# Changing a minibinder against a TPR-like protein from Coemansia

Our target was a TPR-like protein from Coemansia.

Target sequence: MTDPSNKEENSAKGLAHKQAADAAFKEGDFMLAVKEYHTAVLHLRGLDSSPLSLAKVKGEKDVKEEDITEGQKLMSTIYSNMALCHMRLGRPARVTYWAKQALAVNPFNAKAKFRLVQGLVREGATIKAAALLDELEKAGPEDPAFAAERRNIEAMDRKADAKQRKELAGMFDRANKDAKEAEGTEETKDTEGNDAGRD

Starting binder: DLEELLSLLKDILSQADSAEEKKELLKQFMLMLDDWIEDEIEKGGNSEDAEEIKKKFKKRAIKELLKEIEESEARFSSDDDTDDD

The structures and binding effects here were computed rather than measured, and may be mistaken.

## Step 1: K43Q

We began with K43Q in the binder's second helix, where the lysine had no lasting contact with the target. With this change, predicted affinity fell sharply. The variant could not be placed reliably on the target, and the contacts did not explain why. The starting design remained the running best.

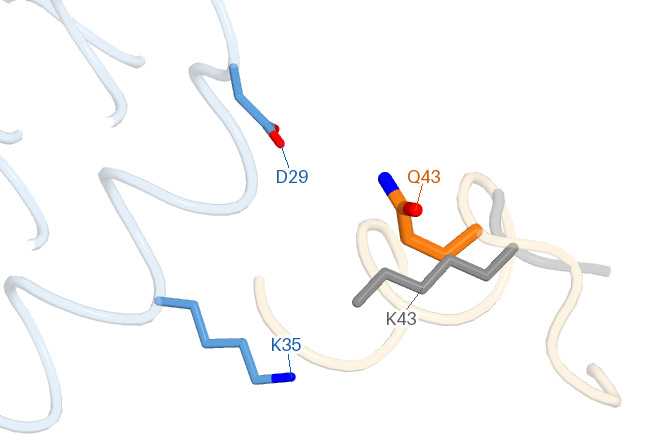
K43Q overlaid on the earlier pose near target D29 and K35, with the old side chain gray, the new one orange and target residues blue. In every panel, a dashed line is a polar contact in that particular model; the text follows the consensus of the predictions, so the two can differ.

## Step 2: E24R/E38M

Binder E24 hydrogen-bonded to target Y97, while binder E38 lay against target M31 and formed a salt bridge with R91. Put simply, E24R/E38M was predicted to make the binder stick less tightly. No dependable pose emerged. Losing the charge pair with R91 may have hurt, but the two changes were not separated.

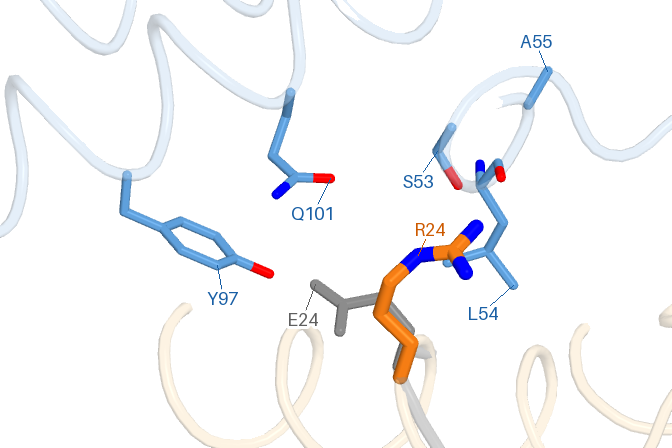
E24R overlaid on the earlier pose, with target S53, Y97 and Q101.

## Step 3: E21R/D35S

Binder E21 only grazed target P51. Binder D35 nestled against target M31, V34 and H38, hydrogen-bonded to that histidine, and paired with both R91 and R94. What E21R/D35S produced was weaker predicted binding. The pose was uncertain. Serine cannot offset two arginines, which made it the likelier culprit, though E21R may have contributed.

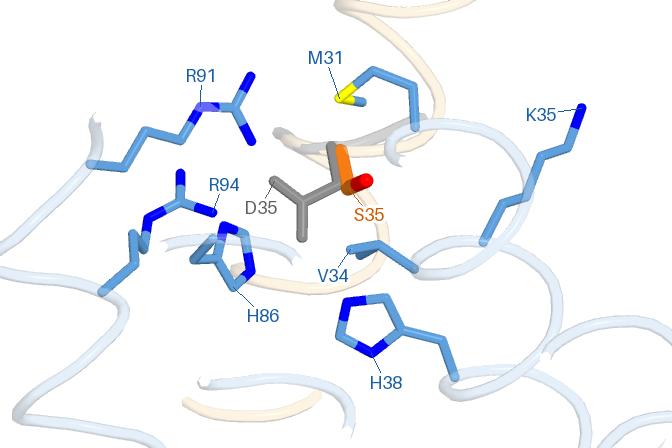
D35S overlaid on the earlier pose, with target H38, R91 and R94.

## Step 4: L31K

Binder L31 rested on target R94, Y97 and W98. In silico, L31K lowered affinity greatly. No reliable pose was found. The lysine probably brought an unwelcome positive charge next to R94 while giving up hydrophobic packing on the two rings.

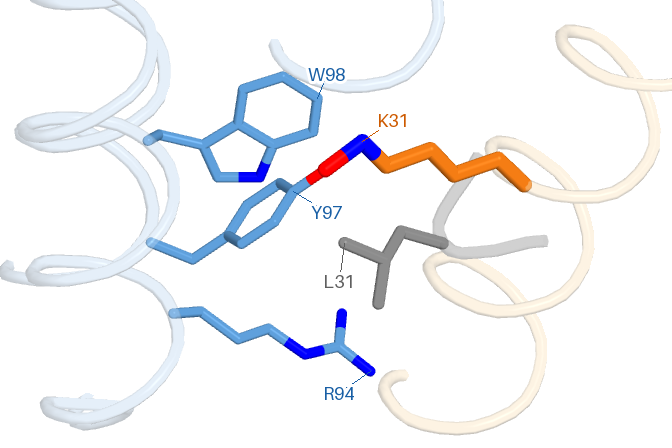
L31K with target R94, Y97 and W98.

## Step 5: K27E/E38D

Binder K27 leaned on target Y97, and binder E38 still reached target M31 and R91. Following K27E/E38D, the modelled complex was less stable. Its geometry was again unresolved. Aspartate kept the charge at position 38, so perhaps reach mattered there, or perhaps the cost came from replacing K27.

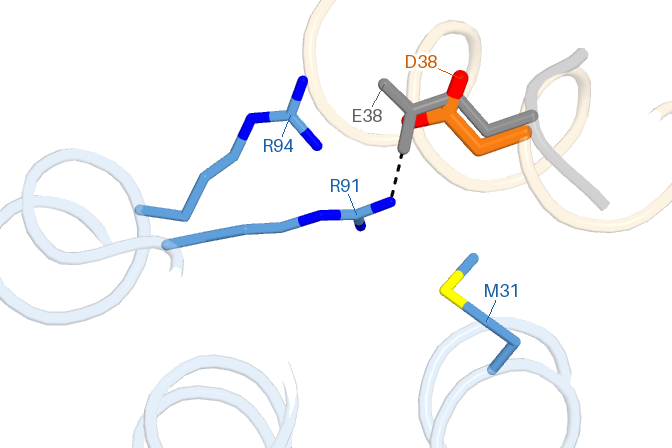
E38D with target M31, R91 and R94.

## Step 6: K22F/Q28I

Binder K22 had no regular partner, whereas Q28 sat against target Y97 and W98 and hydrogen-bonded to Q101. For K22F/Q28I, predicted affinity roughly matched the running best, still our starting design.

The binder shifted. Its F22 stayed unengaged, I28 merely brushed target V41 and L42, and E24 and K27 let go of target Y97. New hydrogen bonds, from binder Q15 to target N10 and from the binder's L31 backbone to target R94, may have compensated. Neither change was kept.

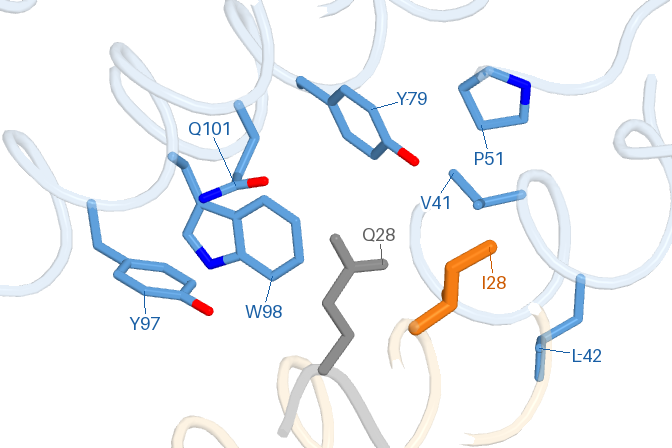
Q28I with target V41, L42, Y97, W98 and Q101.

## Step 7: L25Y/L31Y/D39L

Binder L25 lay on target R45, binder L31 on target R94, Y97 and W98, and binder D39 formed a salt bridge with target K35. With L25Y/L31Y/D39L, predicted affinity rose, giving us a new running best.

Both tyrosines kept their predecessors' partners, and binder L39 traded the salt bridge for packing on target M31, L32 and K35. Aromatic rings pack well against arginines and other rings, and leucine suits a greasy patch. Any of the three could have helped, and all were carried forward.

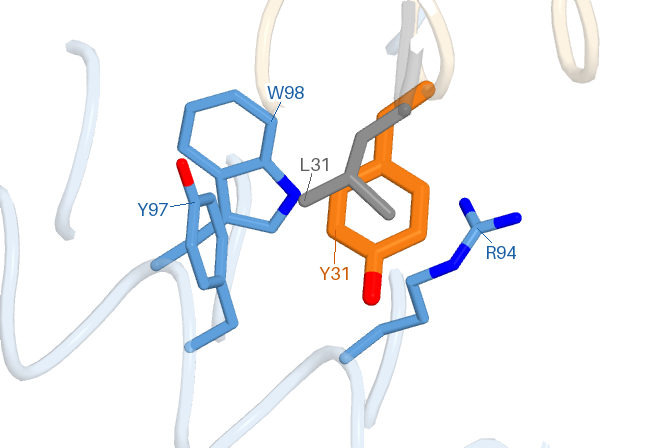
L31Y with target R94, Y97 and W98.

## Step 8: E24K

Binder E24 now touched target Y97 and hydrogen-bonded to both it and Q101. Put simply, E24K was predicted to leave the binder sticking about as before. The lysine found a salt bridge with target D48, while binder Q28 lost hydrogen bonds to target R45 and Q101. Gains and losses apparently balanced, suggesting that positive charge was tolerable here. E24 stayed.

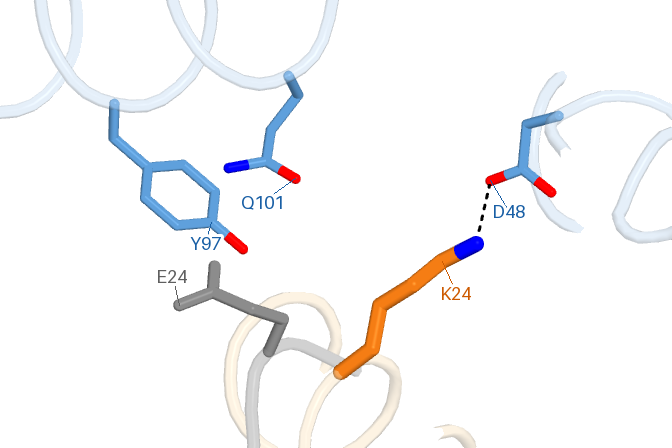
E24K with target D48, Y97 and Q101.

## Step 9: Y25F/D34N

Binder Y25 rested on target R45, and binder D34 was paired with target R94. What Y25F/D34N produced in the prediction was weaker binding, so both were dropped.

Binder F25 still met target R45 and added L42, but N34 hardly reached target R94. The pose moved, and binder E24 lost both hydrogen bonds. Neutralizing the aspartate was a plausible cause, though the missing tyrosine hydroxyl could also have mattered.

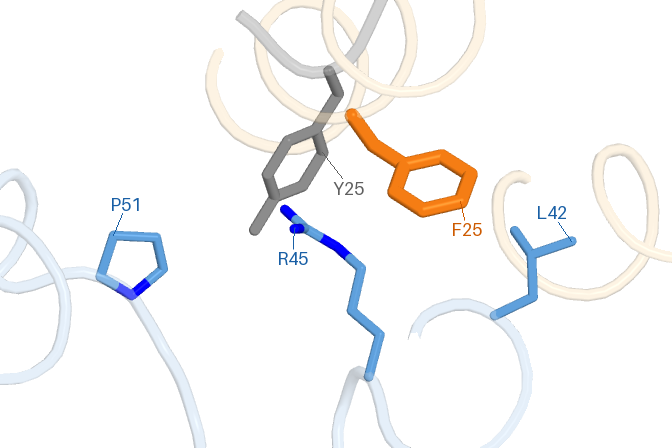
Y25F with target L42, R45 and P51.

## Step 10: E68N

E68, in the binder's third helix, had no consistent contact with the target. In silico, E68N raised affinity, and this variant became the running best. The asparagine made no steady contact either. Elsewhere, binder Q15 settled on target R45 and binder E24 on target Q101. Any benefit was presumably indirect, and the contacts left its origin unclear.

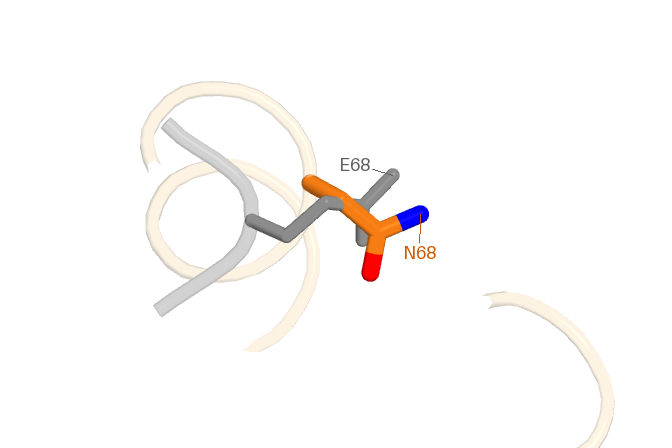
E68N, with no target residue close enough to be drawn.

## Step 11: Q15F/K27I/Y31L

Binder Q15 touched target R45, binder K27 touched target Y97, and binder Y31 covered target R94, Y97 and W98. Following Q15F/K27I/Y31L, the modelled complex was far less stable, and we moved on without these changes.

Binder F15 lay on target G46, while I27 and L31 kept the same partners. Binder I12 replaced L8 against target L42. Leucine may have covered the aromatic patch less fully than tyrosine, but with three changes the blame could not be assigned.

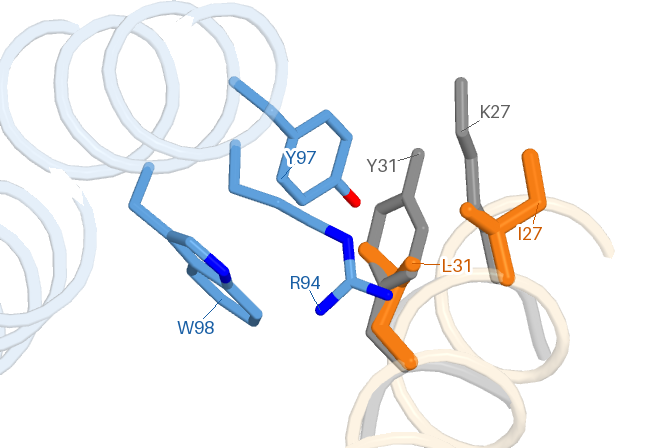
Y31L and K27I with target R94, Y97 and W98.

## Step 12: Q15T/E21Y/Y31F

Binder Q15 and Y31 had those same contacts, and E21 skimmed target P51. For Q15T/E21Y/Y31F, predicted affinity was greatly decreased relative to the running best, which stood.

Binder T15 lost touch with the target, Y21 met target S53, and F31 retained all three neighbors. Binder E24 and W36 also lost packing. This step and the previous one both replaced Q15 and Y31, so one or both probably mattered, and a ring at position 31 was no guarantee.

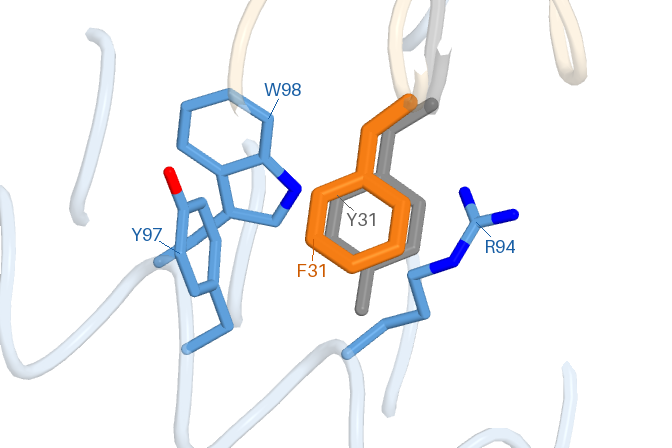
Y31F with target R94, Y97 and W98.

## Step 13: L5D/E42Q

L5, in the binder's first helix, had no stable partner, and binder E42 rested on target M31. With L5D/E42Q, predicted affinity rose substantially, and the pair entered the running best.

Binder Q42 stayed on target M31, while D5 formed a salt bridge with target K35 and touched L42. The first helix engaged more broadly: its E4 paired with target K13, L8 met target H43, and I12 met target L42. A few contacts went, including binder Q15's with target R45. The aspartate plausibly anchored this helix, though E42Q may have shared the credit.

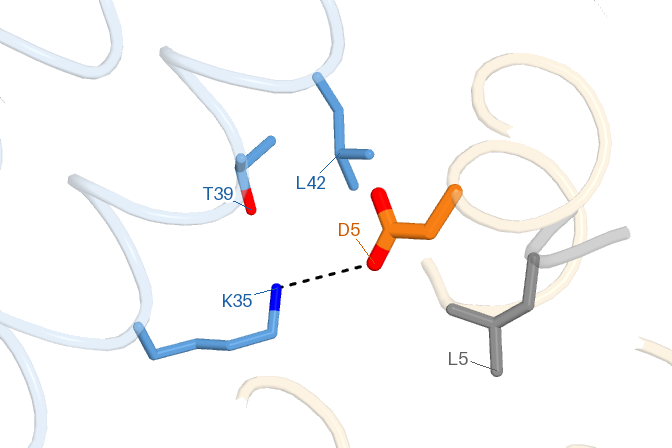
L5D, with the old binder overlaid on the new pose, beside target K35, T39 and L42.

## Step 14: E4N

Binder E4 held that new salt bridge with target K13. Put simply, E4N was expected to make the binder stick about as tightly as before. The asparagine only brushed target H43, so the bridge seemed dispensable, as exposed charge pairs often are. E4 was retained.

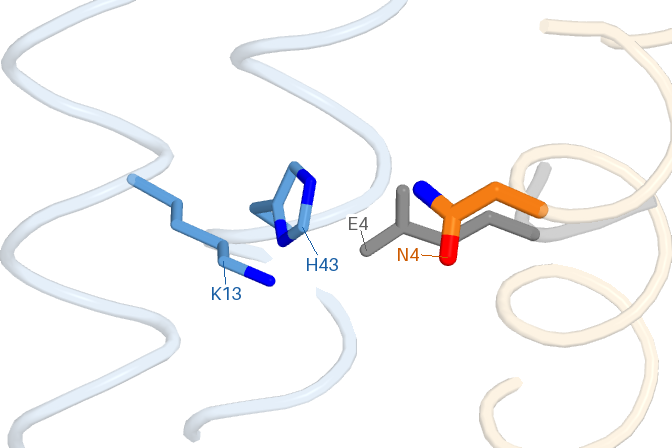
E4N with target K13 and H43.

## Step 15: D5W

Binder D5 paired with target K35 and lay against L42. What D5W produced was much weaker predicted binding, so the aspartate stayed.

Tryptophan found no steady contact. Binder E4 lost target K13, L8 lost target H43, and E21 lost a hydrogen bond to the target's L52 backbone. Neither leucine nor tryptophan had engaged the target from here, supporting the idea that a small acid held the first helix in place.

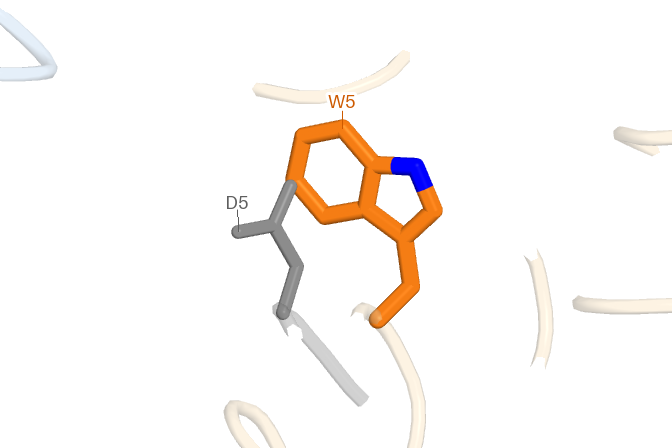
D5W, with the old binder overlaid on the new pose and no target residue close enough to be drawn.

## Step 16: E4Q/E21Y

Binder E4 paired with target K13, while E21 touched target L52 and hydrogen-bonded to its backbone. In silico, E4Q/E21Y left affinity about the same, and neither change was kept.

Binder Q4 grazed target K13 and H43, Y21 lay on target P51, and Q28 gained packing on target Y79. Both changed positions seemed tolerant, which made E21Y a less likely cause of the drop in step 12.

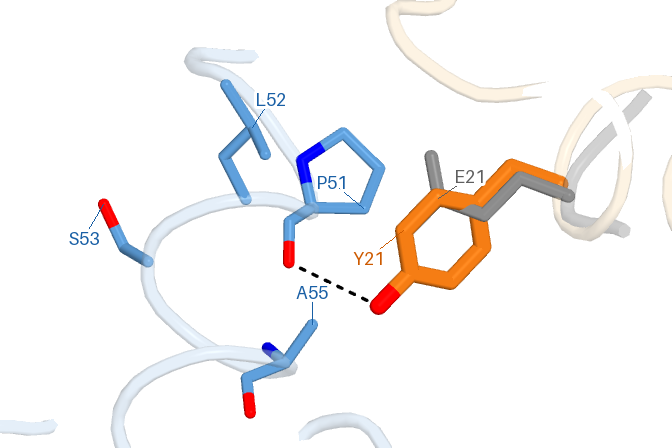
E21Y with target P51, L52 and S53.

## Step 17: E20V

Binder E20 formed a salt bridge with target K56. Following E20V, the modelled complex was about equally stable. Valine made no lasting contact, so this bridge apparently added little. The running best kept E20.

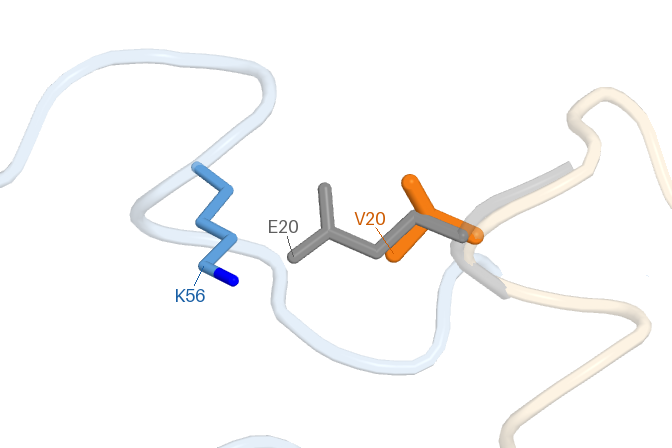
E20V with target K56.

## The overall best design

The best design came from step 13 and carried L5D/L25Y/L31Y/D39L/E42Q/E68N. It was predicted to bind far more tightly than the start, with a confidently modelled interface.

Final binder: DLEEDLSLLKDILSQADSAEEKKEYLKQFMYMLDDWIELEIQKGGNSEDAEEIKKKFKKRAIKELLKNIEESEARFSSDDDTDDD

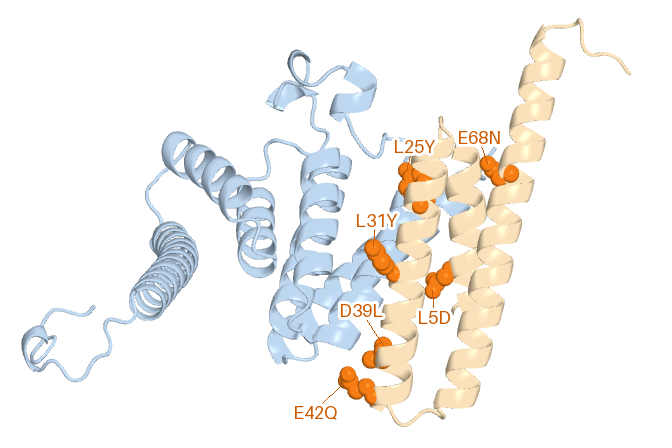
The final complex, with the target pale blue, the binder pale orange and side chains that differ from the start as orange spheres.

## What this target wants from a binder

The predictions favored a second helix that combined packing with well-placed acids. They favored tyrosine at binder position 31 against target R94, Y97 and W98, tyrosine at 25 against target R45, and leucine at 39 on target M31, L32 and K35. Binder D34, D35 and E38 answered the target's R91 and R94. Most of this evidence came from grouped changes, so individual credit remained uncertain.

In the first helix, the predictions favored aspartate at position 5 facing target K35, with binder L8 and I12 over target L42. They also favored N68 and keeping K43, for reasons the contacts did not reveal. Binder positions 4, 20, 21 and 24 each tolerated a replacement despite their polar contacts.

The clearest things to avoid were lysine at binder position 31, tryptophan at 5 and glutamine at 43. Less certainly, the predictions argued against neutralizing or shortening the acids facing the target's arginines, and against replacing binder Q15, K27 or Y31.